Designing a minibinder against RecX

A tyrosine on a loop between helices marks the site on regulatory protein RecX, from Legionellaceae, that this 70-residue minibinder is modelled against. Around it lie leucines, serines and positively charged side chains. All structures and changes in binding here are predicted, not measured.

Target sequence: MNTLIDAAIKYLSNHYCSEKELIRQLERDFSHVPELDAQIHATIARLRELHLINDNRLAESLSARYIHKGNRFIQQILKQKGVKEEVIEQVLEHIEQEEVRALDEARKKLRGFKNEADEAINTKLARFLSGRGFSHATIKTVLKQLSEEQTT

Starting binder: DLEEIEYRLSILRRIFMYALRRRDRRGIRRVMRRIRRIYDDIDDRGGDDDSRRRRILIRILLRRMRKLAQ

Structure prediction before any mutation:
């Protein structure tokens, strides 16, 4: 193959990947190439110019897919995907607040708990929200909000 | 799901144009095959209007790509 860019474009056509994942794939497939790091850097720069890779948009699409999860879960998915920390921070800042998302999820789950004791419901809701990666502070706020809605 | 599909299609459309300009017929077929697989994988069993609309738009996209590739 005459260029790393042809291999990269082939890989991009078949995979939903970040720049970091693409770099790692090229390092694996072309480990024999002299000055590979420089050639990969040039390849990534060219792909950005062509708008064939965009980690900001990838992170936005992933965060939207997992909007029903807490910020910790979304952050871990984006880190695992190889998205840079500053992009993760920007995405988490711009999506709906964790408390609003958690309240929406809790309300959906609550409808399935009809006829249970209030104390058992709170325990199950806390466990449910924790399993989705919502923070303890968020869970406390949501449970307090739901309790106040039930008494008024 | 739909957000992932929109991102993937946007990248694939750009790869298609890149392949078209370079007369890379294997690249063109590869992209169109991948878009077709995305189309086949979209599940509209629940009667979801967004999924049905997405499948229609992808069908239109593939038709346009076939014309451009000829």
């Amino acid at each position: 193959m005459n260029t790393l860019i042809d291999a990269a474009i082939k890989y991009l056509s078949n995979h939903y990947c970040s720049e970091k994942e693409l770099i790692r794939q090229l390092e694996r497939d072309f480990s024999h190439v002299p000055e590979l790091d420089a050639q990969i850097h040039a390849t990534i720069a060219r792909l950005r110019e062509l708008h064939l890779i965009n980690d900001n948009r990838l992170a936005e699409s992933l965060s939207a897919r997992y909007i029903h999860k807490g910020n910790r879960f979304i952050q871990q998915i984006l880190k695992q995907k190889g998205v840079k920390e500053e992009v993760i921070e920007q995405v988490l800042e711009h999506i709906e607040q964790e408390e609003v998302r958690a309240l929406d999820e809790a309300r959906k789950k609550l409808r399935g708990f009809k006829n249970e004791a209030d104390e058992a419901i709170n325990t199950k809701l806390a466990r449910f929200l924790s399993g989705r990666g919502f923070s303890h502070a968020t869970i406390k706020t949501v449970l307090k909000q739901l309790s106040e809605e039930q008494t008024t | 799901d739909l957000e992932e599909i929109e991102y993937r299609l946007s990248i694939l459309r750009r790869i298609f144009m890149y392949a078209l300009r370079r007369r890379d017929r294997r690249g063109i077929r590869r992209v169109m095959r991948r878009i077709r697989r995305i189309y086949d994988d979209i599940d509209d069993r629940g009667g979801d209007d967004d999924s049905r609309r997405r499948r229609i738009l992808i069908r239109i996209l593939l038709r346009r790509m076939r014309k451009l590739a000829q």

That tyrosine is the target's Y16. The binder's first helix lies across the site, with its second helix at the edge. A script picks the mutations, and each trial is compared with the template, meaning the best design so far.

Q: What happens with Y7D, in the binder's first helix?

A: Predicted binding is far weaker. The tyrosine rests against the target's Y16, R57, L58 and S61. With aspartate the binder adopts a different pose, where D7 forms a salt bridge with target R46 and touches L50. A small, charged side chain probably cannot replace a ring on this partly nonpolar surface. The starting design remains the template.

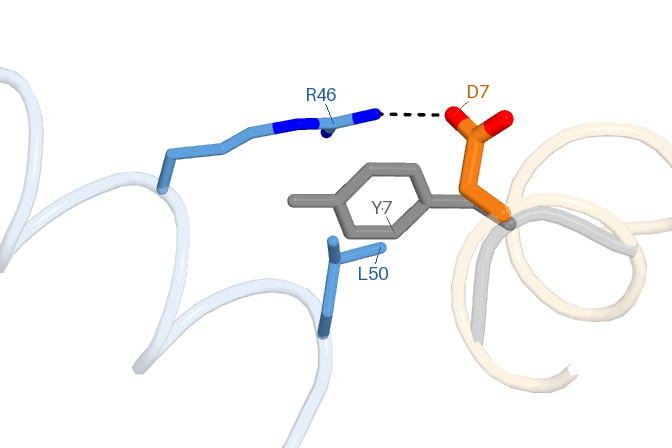
Y7D with target R46 and L50, the old binder laid onto the new pose; in close-ups the old side chain is gray, the new one orange and target residues blue. Each close-up shows one of several predicted models, with close polar atoms joined by dashes; only those that persist from model to model count as bonds in the text.

Q: How does V31I, in the second helix, fare?

A: It is strongly disfavored by the calculation. Valine only grazes target S13, while the larger isoleucine sits against it, and binder R14 gains contact with target L52. These added contacts do not explain the loss. The mutation is dropped.

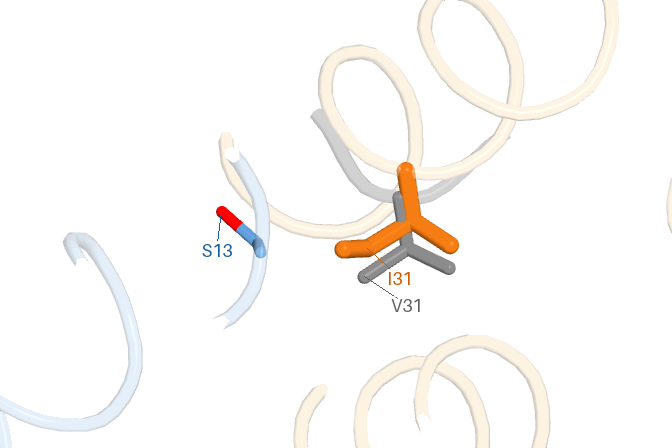
V31I with target S13.

Q: What does E4R do near the start of the first helix?

A: This mutation is expected to hurt badly. Glutamate lies against target Y16 and makes a salt bridge with R65. Arginine still reaches Y16 but puts a positive charge beside R65, so attraction likely turns into repulsion. The template keeps E4.

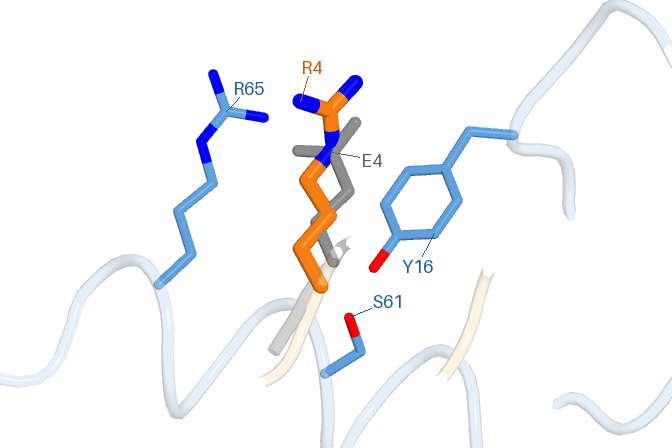
E4R with target Y16, S61 and R65.

Q: What about R14N, midway along the first helix?

A: Predicted binding is stronger. Arginine simply leans on target H51, whereas asparagine keeps that contact and hydrogen bonds to the H51 backbone. Its short amide seems well suited to the exposed backbone of this loop. Elsewhere, binder D1 comes against target R65, and binder R22 pairs with target D6. R14N enters the template.

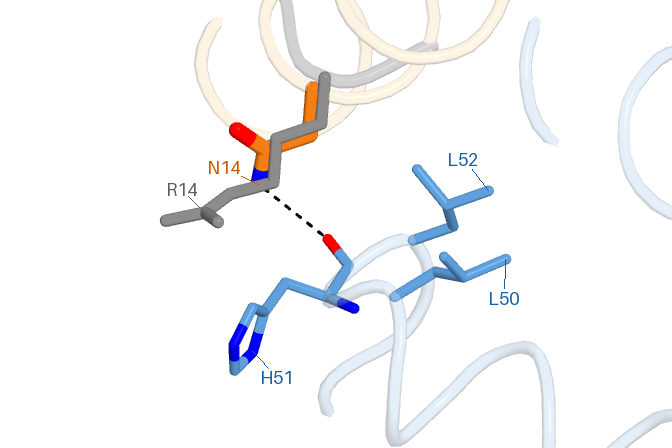
R14N with target L50, H51 and L52.

Q: How does R21L, farther along that helix, compare?

A: Predicted binding is essentially unchanged. Neither arginine nor leucine makes lasting contact with the target, which may be why losing the charge matters little. R21 stays.

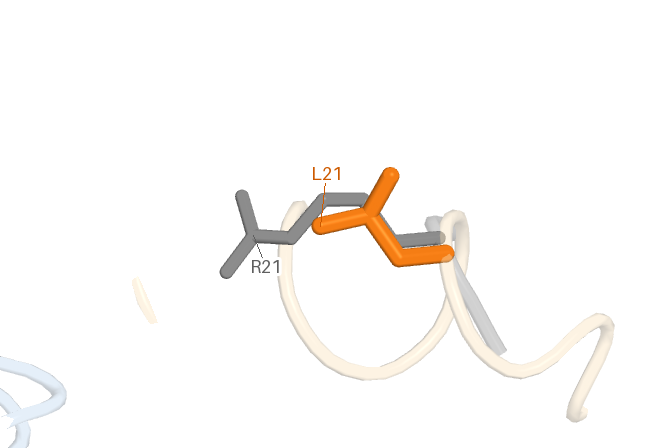
R21L, with no target residue near enough to draw.

Q: What comes of D1L, at the binder's N terminus?

A: The calculation has no real preference. Aspartate lies against target R65 and forms a salt bridge with it, while leucine only brushes it. An exposed charge pair at a chain end probably contributes little. The template keeps D1.

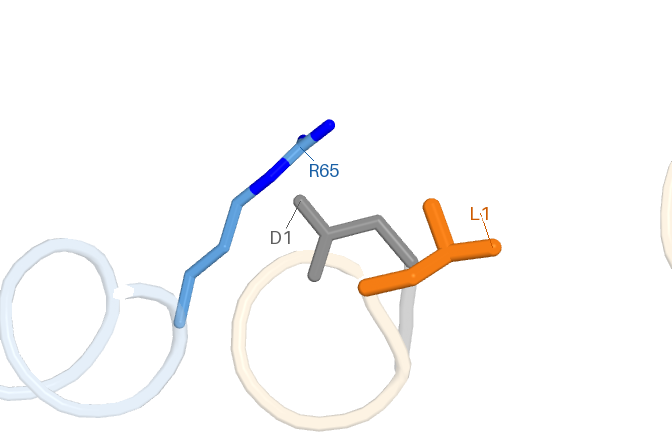
D1L with target R65.

Q: What is the effect of E4V?

A: It is computed to be favorable. Valine gives up the salt bridge to target R65 but stays against Y16, and binder E3 loses contact with target S61. A compact nonpolar group may suit the tyrosine ring well enough to outweigh the lost charge pair. Set beside E4R, this suggests that the position can do without a negative charge but tolerates a positive one poorly. E4V is carried forward.

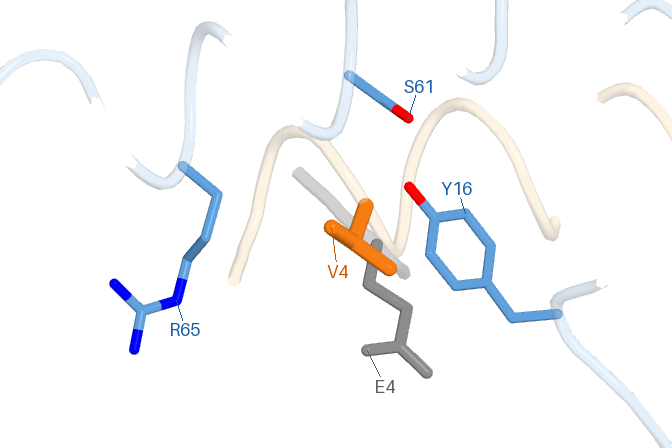
E4V with target Y16, S61 and R65.

Q: How do D1E, V4D and Y7W fare together?

A: Predicted binding becomes much weaker. Binder position 1 loses its salt bridge to target R65, and D4 takes one up while leaving Y16. Tryptophan still meets target Y16 and R57, but lacks the tyrosine's contact with L58 and its hydrogen bond to the N54 backbone.

Binder E3, N14 and R34 also lose, respectively, contact with target A64, contact with H51 and a hydrogen bond to the target's own N14. Poorer packing around Y16 and L58 is a plausible cause, though no single mutation can be blamed. None is kept.

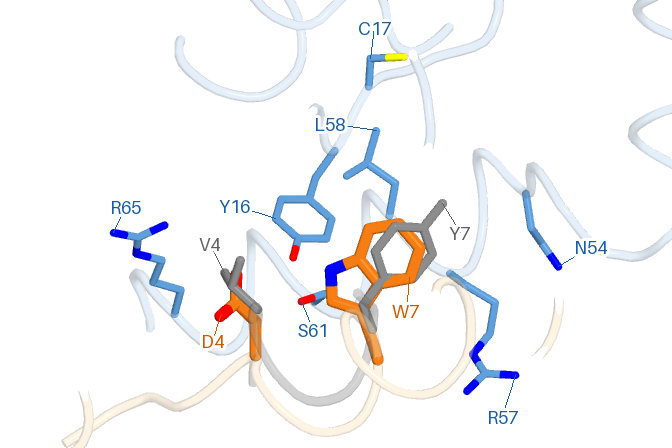
Y7W and V4D with target Y16, C17, N54, R57, L58, S61 and R65.

Q: What does K67R do in the third helix?

A: It is computed to be about neutral. Both side chains are positive, and neither stays in touch with the target. Elsewhere, binder R30 comes close to the like charge of target K10. The template is unchanged.

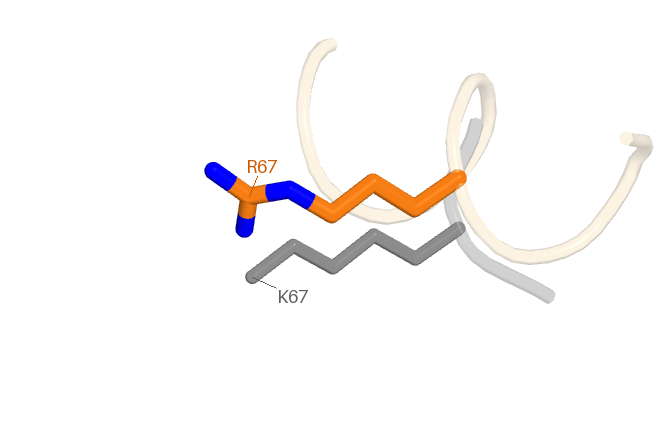
K67R, with no target residue near enough to draw.

Q: What happens with L12N, in the first helix?

A: The calculation disfavors it. Leucine rests on target S13, and asparagine adds hydrogen bonds to that serine's side chain and backbone. Binder E3 also gains contact with target S61, and binder R34 with S13. The contacts alone do not account for the loss. Asparagine is a poorer helix former and costs more to remove from water, which may outweigh its new bonds. L12 stays.

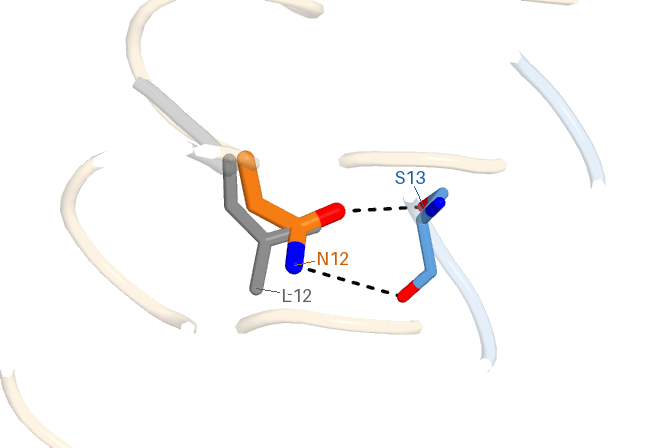
L12N with target S13.

Q: How does E3G, where the first helix begins, compare?

A: Predicted binding holds about steady. Glutamate lies against target A64, while glycine, with no side chain, just skims S61. The A64 contact appears dispensable. The template keeps E3.

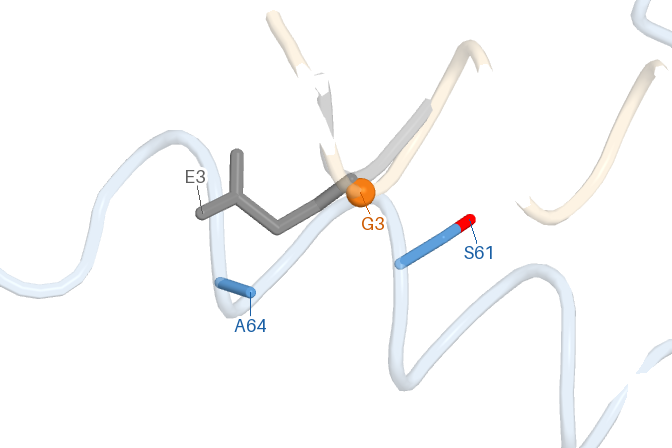
E3G with target S61 and A64.

Q: What about S10A, in the first helix?

A: It is expected neither to help nor to hurt appreciably. Serine hydrogen bonds to target R57, which alanine scarcely reaches. That bond may be worth little, or alanine's preference for helices may offset its loss. S10 is retained.

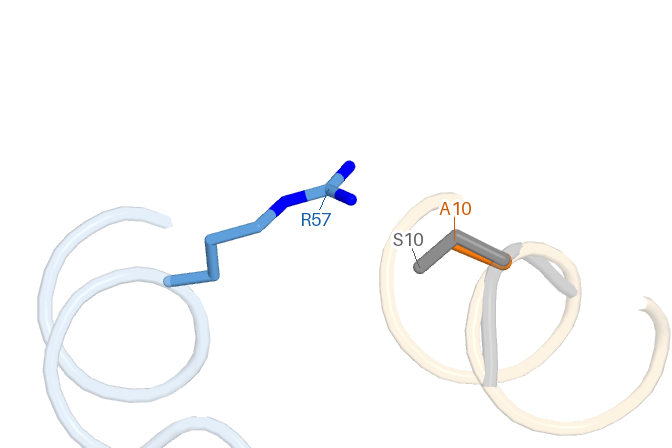
S10A with target R57.

Q: What is the effect of I15D, also in the first helix?

A: It is computed to be highly unfavorable. Isoleucine nestles among the target's I9, L12, S13 and L52. With aspartate, no reliable binding arrangement emerges, so its contacts cannot be described. Burying a charge in this largely hydrophobic patch is the likely problem. The template keeps I15.

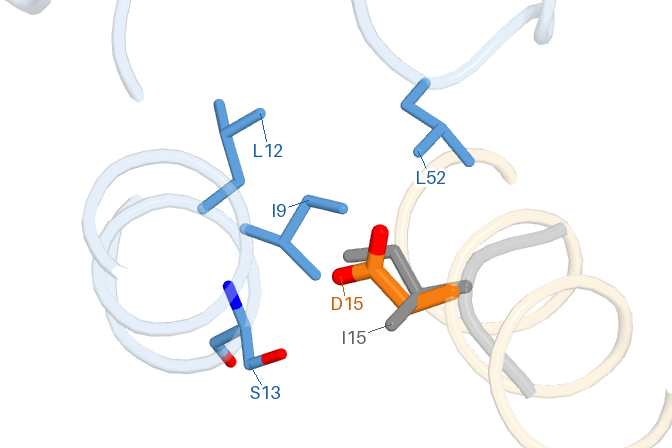
I15D with target I9, L12, S13 and L52, the variant laid onto the earlier design's pose.

Q: What comes of combining E6V, Y7H and R8I?

A: Predicted binding is about the same. Position 6 goes from no lasting contact to a light touch on target R57. Histidine keeps the tyrosine's contacts with target Y16, R57 and L58, and hydrogen bonds to Y16 instead of the N54 backbone. Isoleucine stays against Y16 but lacks the arginine's bond to the target S13 backbone.

Binder E3 and V4 gain contact with target S61, including a backbone hydrogen bond from E3. Binder N14 stops leaning on target H51, and binder R34 loses its bond to target N14. Gains and losses may cancel. Histidine seems tolerable at position 7 in this company, perhaps because it still reaches L58. None of these mutations is adopted.

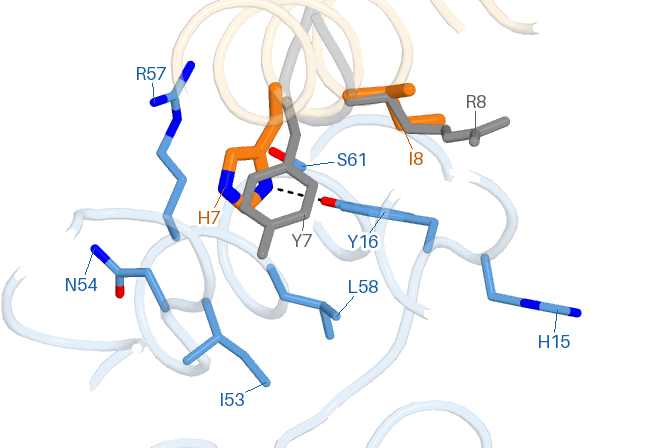
Y7H and R8I with target H15, Y16, I53, N54, R57, L58 and S61.

Q: How does Y18L, late in the first helix, fare?

A: The calculation finds little difference. Tyrosine covers target I9 and L50, while leucine makes only glancing contact with those and L52. Binder N14 also stops resting on target H51. Close aromatic packing seems optional at this edge of the hydrophobic patch. Y18 stays.

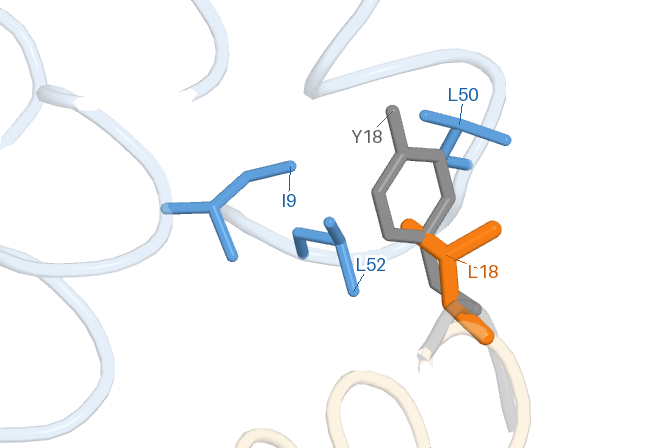
Y18L with target I9, L50 and L52.

Q: What happens with D1S, R34N and R54I together?

A: The combination is favored by the calculation. At the N terminus, serine lies against target R65 without the aspartate's salt bridge. In the second helix, asparagine keeps a hydrogen bond to target N14, no longer rests on it, and adds a bond to the S13 backbone. Position 54, in the third helix, has no lasting target contact before or after.

Binder R8 gains hydrogen bonds to the backbone of target L12 and H15, binder E3 meets target S61, and binder I15 loses contact with target L52. The added backbone bonds may explain the gain, but credit cannot go to any one mutation. All three are kept.

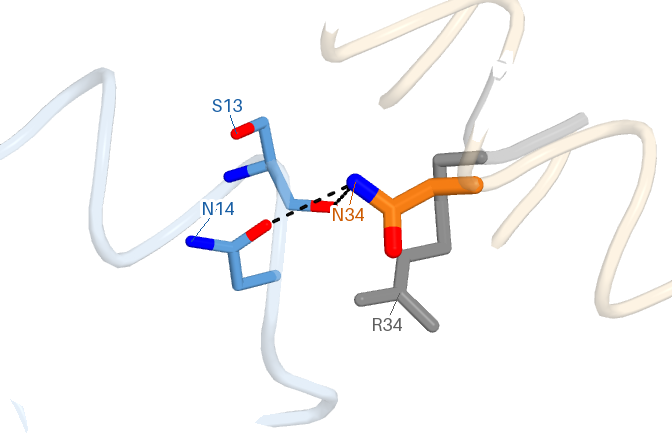
R34N with target S13 and N14.

This last design is the best overall. It carries D1S, E4V, R14N, R34N and R54I, has a confidently modelled interface, and is predicted to bind far more strongly than the starting design.

Final binder: SLEVIEYRLSILRNIFMYALRRRDRRGIRRVMRNIRRIYDDIDDRGGDDDSRRIRILIRILLRRMRKLAQ

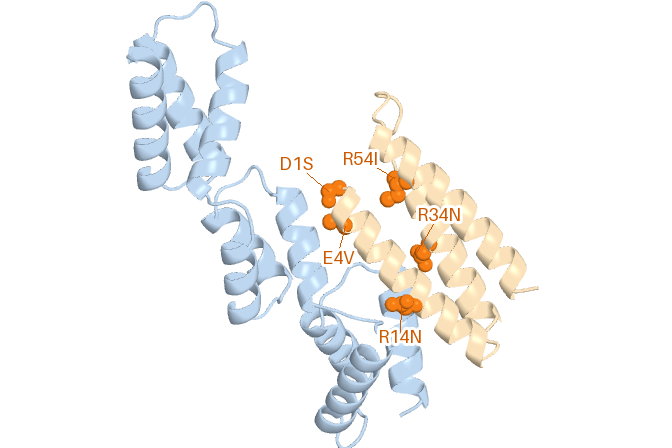
The whole final complex, with the target pale blue, the binder pale orange and side chains that differ from the start as orange spheres.

Q: What does this target want from a binder?

A: The predictions favor a helix anchored on two patches. Around target Y16, R57 and L58, they favor tyrosine at binder position 7, with histidine tolerated in one combination, and a compact nonpolar valine at position 4. Against target I9, L12 and S13, they favor a hydrophobic side chain such as isoleucine at position 15. Leucine is preferred to asparagine at binder position 12, despite making less polar contact.

Hydrogen bonds to the target's backbone accompany the better designs. Asparagine at binder position 14 bonds to target H51 and is favored on its own, while binder R8 and N34 reach the stretch from target L12 to H15, though their separate worth is untested. Binder positions 1, 3, 10, 18, 21 and 67 tolerate the single substitutions tried.

The predictions argue against aspartate at binder positions 7 and 15, a positive charge at position 4 beside target R65, and isoleucine at position 31. They also caution against giving up nonpolar packing merely to add a salt bridge or hydrogen bond.